# Fitting an antibody to a loop aspartate and its neighbours

An aspartate on a surface loop marked this site on the UPF0261 domain-containing protein from Pseudomonadota, with a lysine, a valine and a stretch of strand nearby. All structures and binding outcomes here were computed, and none came from an assay.

Target sequence: MLAGALDLTTTEVCDLLFDGVLACGPERFDAIAHSQIPYVGSCGALDMVNFGSPATIPVKYADRLFYEHNAQVTLMRTTEQENIEMARWIGEKLNRCEGEVRFLIPEGGFSALDAPGQPFWDEKALQAFIHTLQETVIQTDKRRLVHYPFNINDPQFAQAAVENFKEIAKSPSH

Starting antibody Fv: VH: DVQLKQSGPGLVQPSQSLSITCTVSGFSFSNKAFHWVRQSPGKGLEWLGVIIFLGYTEYNAAFISRLTISKDNSKSQVFFKMNSLQANDTGIYYCGRLFDPPYKGYWGQGTSVTVSS VL: DIQMTQTTSSLSASLGDRVTISCRASQDVGNNVNWYQQKPDGTVKLLIYYASNLASGVPSRFSGSGSGTDYSLTISNLEQEDIATYFCQQNEYSPITFGGGTKLEIK

A model of the two together, with the target as the first chain:
Amino acid sequence: MLAGALDLTTTEVCDLLFDGVLACGPERFDAIAHSQIPYVGSCGALDMVNFGSPATIPVKYADRLFYEHNAQVTLMRTTEQENIEMARWIGEKLNRCEGEVRFLIPEGGFSALDAPGQPFWDEKALQAFIHTLQETVIQTDKRRLVHYPFNINDPQFAQAAVENFKEIAKSPSH
Amino acid sequence: DVQLKQSGPGLVQPSQSLSITCTVSGFSFSNKAFHWVRQSPGKGLEWLGVIIFLGYTEYNAAFISRLTISKDNSKSQVFFKMNSLQANDTGIYYCGRLFDPPYKGYWGQGTSVTVSS
Amino acid sequence: DIQMTQTTSSLSASLGDRVTISCRASQDVGNNVNWYQQKPDGTVKLLIYYASNLASGVPSRFSGSGSGTDYSLTISNLEQEDIATYFCQQNEYSPITFGGGTKLEIK
């Protein structure tokens, strides 16, 4: 049994929802809800869907914004609407969690590519995720959304994640 | 503003090839996808294919044996070539972006093509 | 291939009317349906994407709705500039396919 979970990169949700190659199963987060262990999560790499080579990209995504990571990996920027869908899906899963939950929101962007001046920066998509998550999640004394002005990759965000985990691991759920 | 300007011949003899050039201005070209669609009286709008970033293509299976789409990033041009035209290939051929972030679509003015029977 | 059916090929209405144009897909297309306006001069413009989202610069009198196999475009308060042919289009499956079009005229 884990004493808690620190789960900052949740790109598998994006790939599940939008045909990426790193898709999780639909049961993602269910273990946290059942076990009620202390949980710190975040939005790392939700700005992108992972595909293989460009030849494997479904035609429905042909007009999208891509970034070639290498010959074997192509990344696709998620849209404003897709961020709404992801936020709703994640928020509904978090609402099933009754243990200590903190979901940390990096308002400076969800990846190194999702920062001002970088190829995937899209402030409307970022705000759509944040707004939808705030509307969907029922916050309680134990279930909280925590906002930071940092990018997911900033050292200050990593420090915040560790401090939040330490706080909720000291106070085991009932 | 974004423009897609098409050039190419309007009259084609049977069994000959059709070549159309789509010249793009007003935005960054090399990371964009461009579609080809034709419109004919008997078949309406038909999607022919797309060239995506890095030059990869997807073709409608009905045309794959005789269609080539390519591009030149340095000139901001997309090229359409279709071989072995017949009378039922008569129509208006468009290049375009069917969906373009931030949520616009852009079509060229169209190239009217007549294949004499 | 996915068939996109617009059963109404031509439609006549008065200025200020509310008009609805229907489109049916031969199978579920996951809301991946766009609507295009083709003006009499041949100019084509995206109106609606992903079934219900208004494209940039499109007047708010246009709206889209639907899910699964049934989709519609609504024009409220019809204006003279809305004389055009309207096409639905799915891009969930390759090849991309279009409806047959609905020509809108003002009485």

Numbering runs sequentially along each chain. Antibody residues are marked HC (heavy chain) or LC (light chain), and unmarked residues belong to the target. Each mutant was built on and compared with the best design so far, called the template.

At the start, HC His35 hydrogen-bonded to Asp63, and LC Glu92 formed a salt bridge with Lys60. HC Trp47, LC Ser94 and LC Ile96 surrounded Val59, while CDR-H2 lay across Pro54, Ala55, Phe66 and Glu68.

## Mutant 1

For HC A33L + R97L with LC Y50T + Y93H, the predicted call was sharply reduced binding. HC Ala33 had rested against Asp63, and HC Arg97 had grazed it. No reliable pose emerged. Leucines may have crowded the aspartate or deprived it of a favorable positive neighbour, though the LC edits could also have contributed.

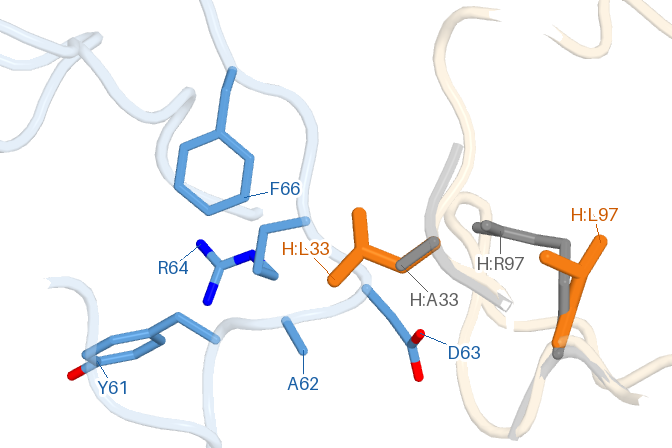
HC A33L + R97L laid onto the template's pose near Ala62, Asp63 and Arg64, with old side chains gray, new ones orange and target residues blue. Here and below, any dashes link polar atoms that lie close in one sampled model; the discussion ignores those that don't recur across predictions.

## Mutant 2

The HC S30A + L98D mutant looked like an improvement in the predictions and became the template. HC position 30 made no lasting contact either way. In CDR-H3, a leucine that brushed Asp63 became an aspartate close to it. Like charges normally repel, so the contacts did not explain the gain.

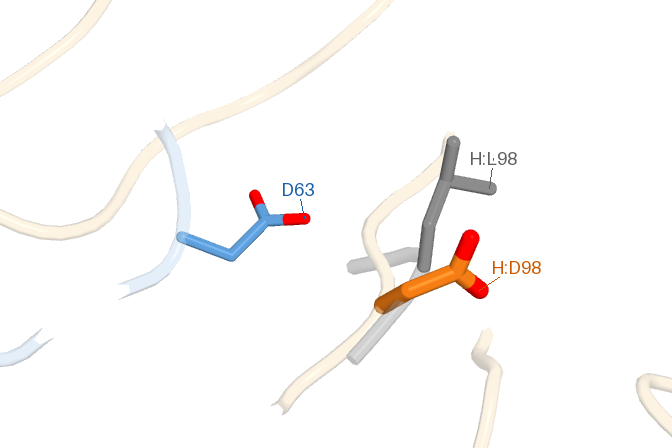
HC L98D beside Asp63.

## Mutant 3

With HC H35L + V50A + F53Y + D98T, the antibody was predicted to bind far more loosely. No dependable pose was found. Leucine could not replace the hydrogen bond from HC His35 to Asp63, and tyrosine added a hydroxyl where HC Phe53 had nestled against Phe66, Tyr67, Glu68 and Thr74. Either was a plausible cause.

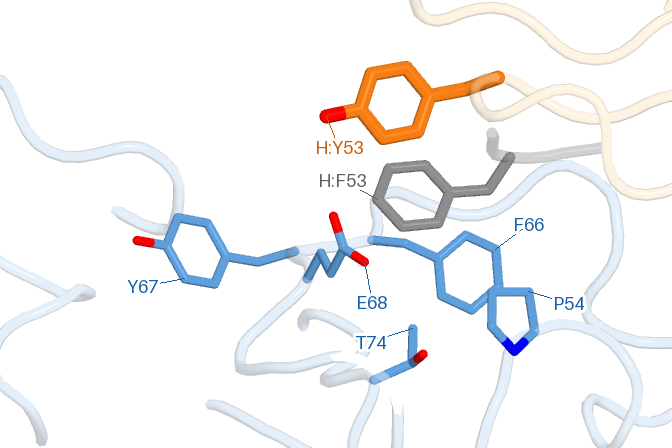
HC F53Y laid onto the template's pose near Phe66, Tyr67, Glu68 and Thr74.

## Mutant 4

The predicted call on HC F53L + LC N91S was much weaker binding. Leucine kept only Phe66 from the patch that the aromatic ring had covered, suggesting that a broad, flat side chain suited this strand. LC Ser91 still skimmed Lys60 but lost the asparagine's faint contact with Val59.

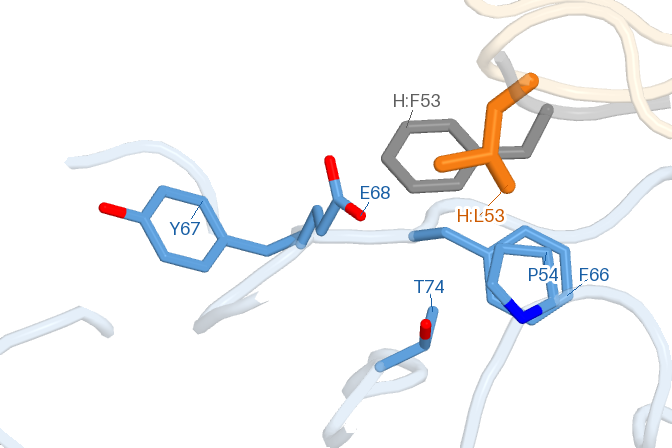
HC F53L against Phe66, Tyr67, Glu68 and Thr74.

## Mutant 5

HC S28P + Y103G came out as a modelled improvement and was carried forward. HC position 28 stayed clear of the target, and glycine gave up the tyrosine's slight touch on Thr79. Proline restricts a backbone and glycine frees it, so loop shape may have mattered, but no new contact accounted for the result.

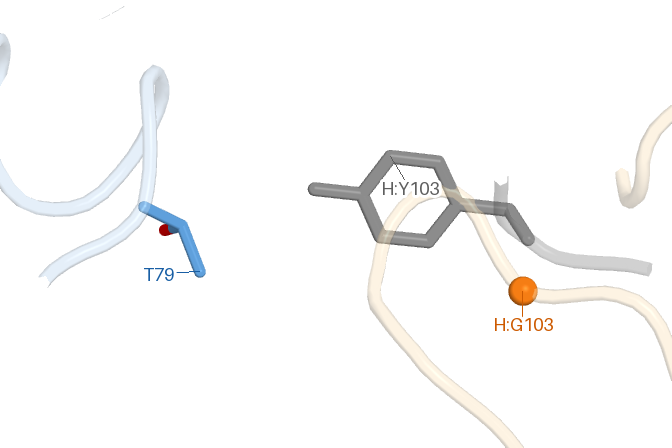
HC Y103G near Thr79.

## Mutant 6

Carrying LC G30D + I96L, the antibody was expected to bind about as well as the template, which was retained. LC position 30 remained out of contact, and leucine sat against Val59 as isoleucine had, a conservative hydrophobic exchange. A new backbone hydrogen bond from HC Asp98 to Asp63 brought no evident benefit.

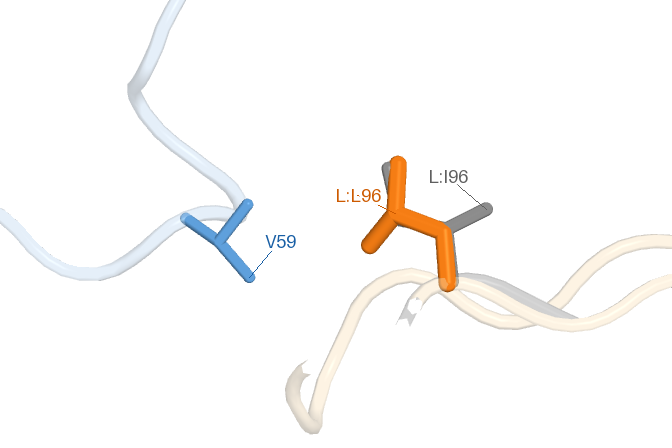
LC I96L beside Val59.

## Mutant 7

HC A33G + I52G + F53L + L54Q drew a prediction of greatly reduced binding. The original residues had together covered Pro54, Ile57, Ala62, Asp63 and the strand around Phe66. The mutant had no convincing pose, probably because two glycines, a smaller hydrophobe and a polar glutamine stripped away too much packing surface.

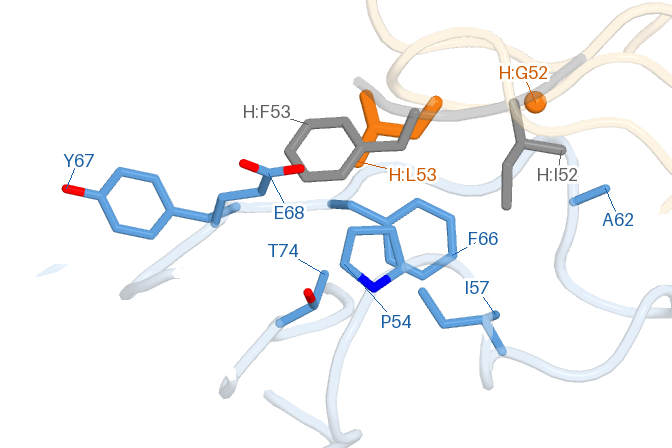
HC F53L + I52G near Pro54, Ile57, Ala62 and Phe66.

## Mutant 8

HC G55S + LC N91R looked like a step backward in the model. LC Arg91 traded the asparagine's packing on Lys60 for a salt bridge with Asp63. HC Ser55 made no steady contact, yet nearby HC Ile52 lost Pro54 and HC Phe53 shifted from Tyr67 toward Pro54. Replacing glycine may have strained CDR-H2, although the two edits could not be separated.

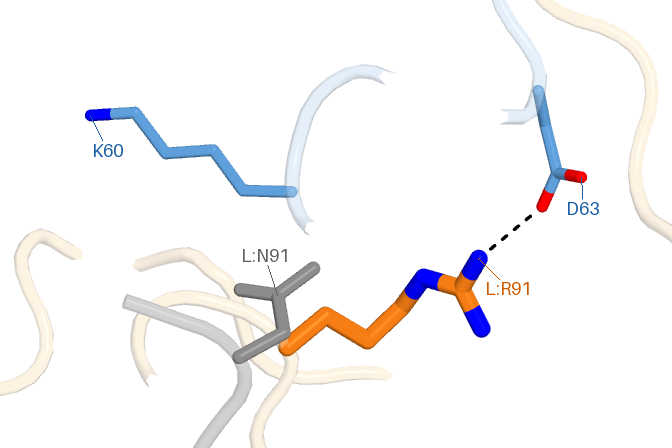
LC N91R with Lys60 and Asp63.

## Mutant 9

The LC N91F + S94F mutant was computed to bind much more loosely. These CDR-L3 positions had fitted against Lys60 and Val59 with compact polar side chains. With two rigid rings there, no credible pose remained, perhaps for lack of room.

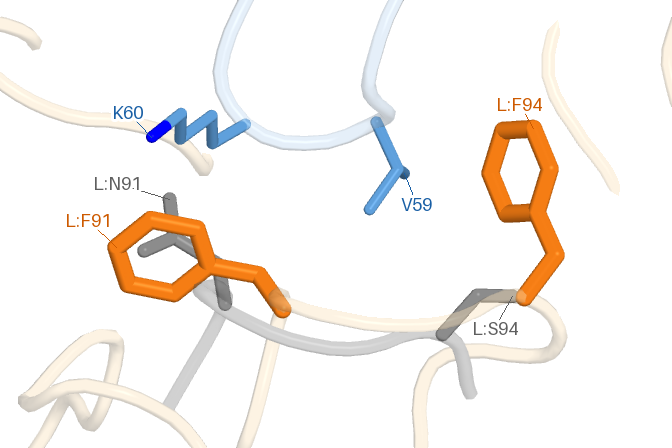
LC N91F + S94F near Val59 and Lys60.

## Mutant 10

For HC F53Y + Y56I with LC N91Q + E92K, the prediction was a steep drop in binding. The complex could not be placed with confidence. LC Lys92 put a positive charge where glutamate had paired with Lys60, and HC Ile56 removed the ring covering Pro54 and Ala55. Both looked unfavorable, but neither was tested alone.

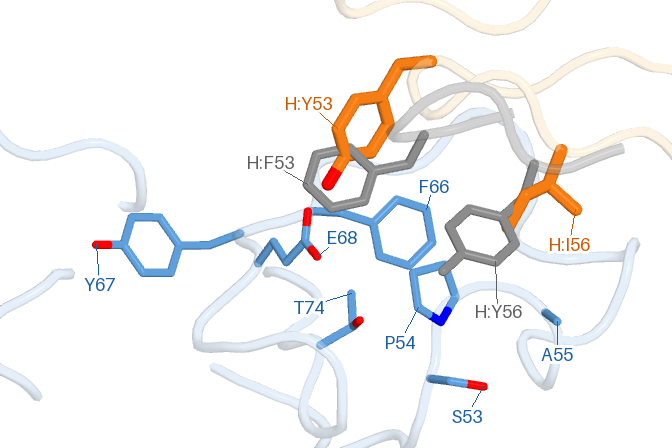
HC F53Y + Y56I near Pro54, Ala55, Phe66 and Tyr67.

## Mutant 11

HC H35Y + L54K amounted to a large predicted step backward. HC Lys54 kept the leucine's contact with Glu68, added a salt bridge to it and reached Pro54. However, HC Tyr35 lost the histidine's hydrogen bond to Asp63, and CDR-H2 packing shifted. Those changes apparently outweighed the new charge pair.

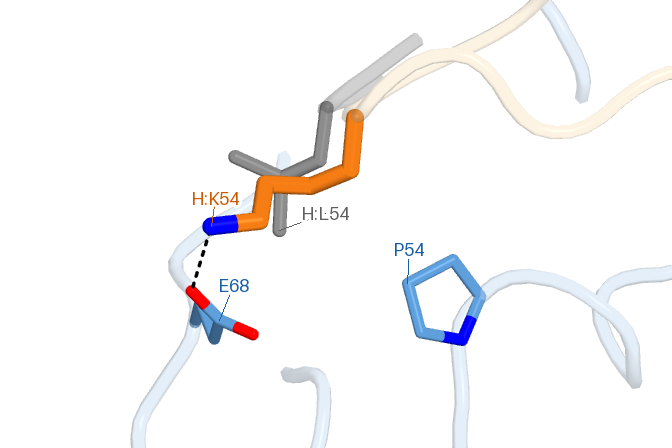
HC L54K with Pro54 and Glu68.

## Mutant 12

With HC F99E + LC A55G, modelled binding was about the same, and the template stayed. HC Phe99 had only brushed Asp63, and glutamate made no lasting contact, so the ring seemed dispensable. LC position 55 was outside the interface throughout.

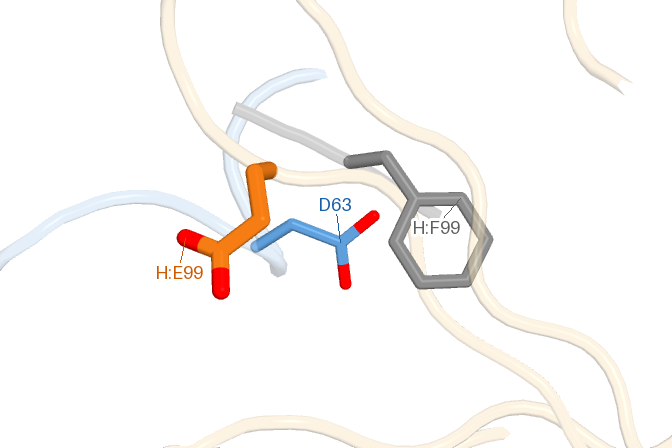
HC F99E near Asp63.

## Mutant 13

The predicted call on HC F99E + P102S with LC N91R + I96L was enhanced binding, making this the template. LC Arg91 again bridged to Asp63, this time with HC Gly55 intact, and LC Leu96 held Val59. Neither edited HC residue had a steady contact, but HC Asp100 settled against Asp63 while HC Asp98 no longer crowded its charge. HC Ile52 lost Pro54 and Ile57. Better charge balance around Asp63 was a reasonable explanation, though no single edit could take the credit.

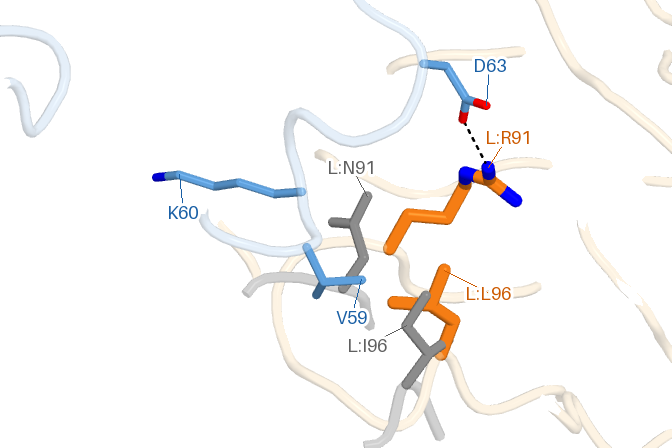
LC N91R + I96L with Val59, Lys60 and Asp63.

## Mutant 14

HC G55S + D98L appeared to be a setback in the calculations. HC position 55 again made no steady contact, and leucine grazed Asp63 just as aspartate had. The contacts offered no explanation, although both mutants carrying HC Ser55 had now fallen behind.

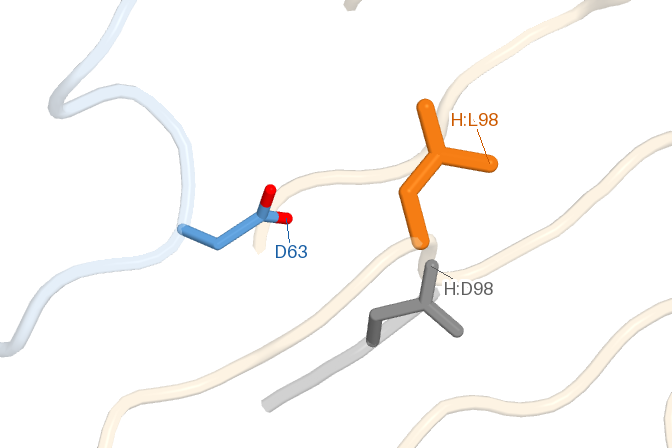
HC D98L near Asp63.

## Mutant 15

The HC F53A + LC L96N mutant was expected to bind more loosely. Alanine gave up all of the ring's contacts with Phe66, Tyr67, Glu68 and Thr74, and polar asparagine scarcely reached Val59. HC Val50 gained Ala62, apparently too little to offset two thinned hydrophobic contacts.

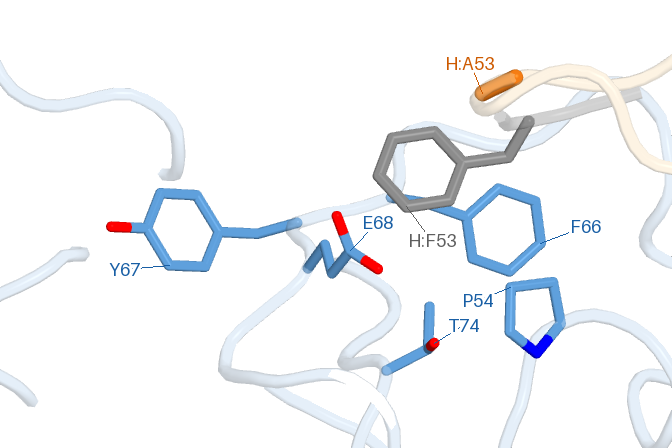
HC F53A facing Phe66, Tyr67, Glu68 and Thr74.

## Mutant 16

For HC T57V + D98L, the prediction was reduced binding. Neither position changed its own contacts, but HC Phe53 slipped off Tyr67 and Glu68, and HC Leu54 left Pro54. The effect may have been indirect. Leucine at HC position 98 had now been on the losing side with different partner edits, hinting that aspartate helped shape the loop.

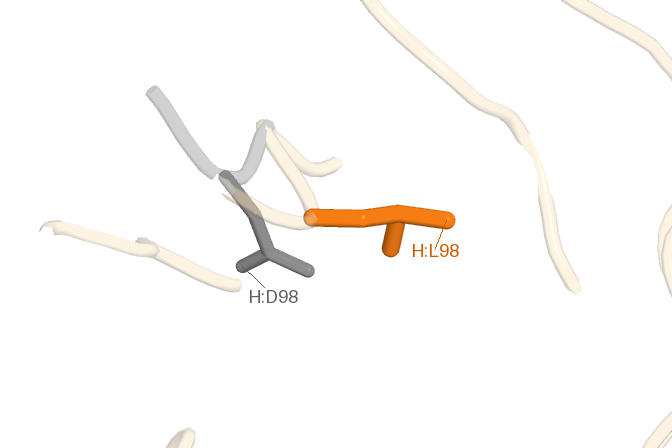
Close-up of HC D98L, with no target residue near enough to be drawn.

## What the predictions favored

Mutant 13 was the best design overall, with a confidently modelled interface and far better predicted binding than the start. It carried HC S28P + S30A + L98D + F99E + P102S + Y103G and LC N91R + I96L.

Final sequence: VH: DVQLKQSGPGLVQPSQSLSITCTVSGFPFANKAFHWVRQSPGKGLEWLGVIIFLGYTEYNAAFISRLTISKDNSKSQVFFKMNSLQANDTGIYYCGRDEDPSGKGYWGQGTSVTVSS VL: DIQMTQTTSSLSASLGDRVTISCRASQDVGNNVNWYQQKPDGTVKLLIYYASNLASGVPSRFSGSGSGTDYSLTISNLEQEDIATYFCQQREYSPLTFGGGTKLEIK

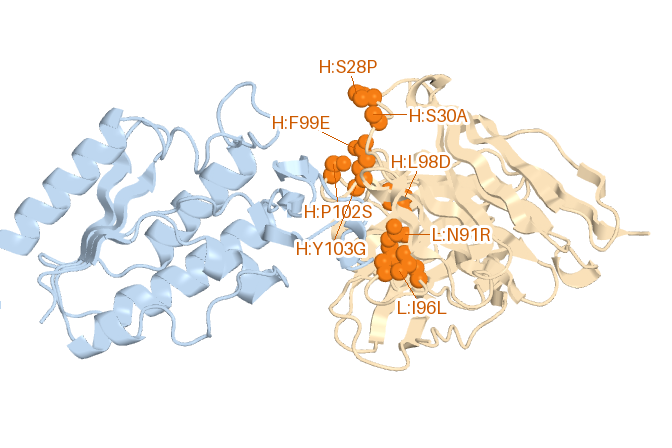
The whole final complex, with the target pale blue, the antibody pale orange and side chains that differ from the start as orange spheres.

The predictions favored meeting Asp63 with a hydrogen bond from HC His35 and a salt bridge from LC Arg91, and meeting Lys60 with acidic LC Glu92. Val59 suited a snug surround of HC Trp47, small LC Ser94 and leucine or isoleucine at LC position 96. In CDR-H2, they favored HC Phe53 across the Phe66 strand, HC Tyr56 over Pro54 and Ala55, and aliphatic side chains at HC positions 52 and 54. HC Gly55 and HC Asp98 seemed worth keeping, although neither gripped the target.

Because edits always came in groups, the warnings remained inferences. The predictions disfavored replacing HC His35 or HC Phe53, stripping down CDR-H2, pushing aromatic rings against Val59 and Lys60, and reversing the charge that faced Lys60.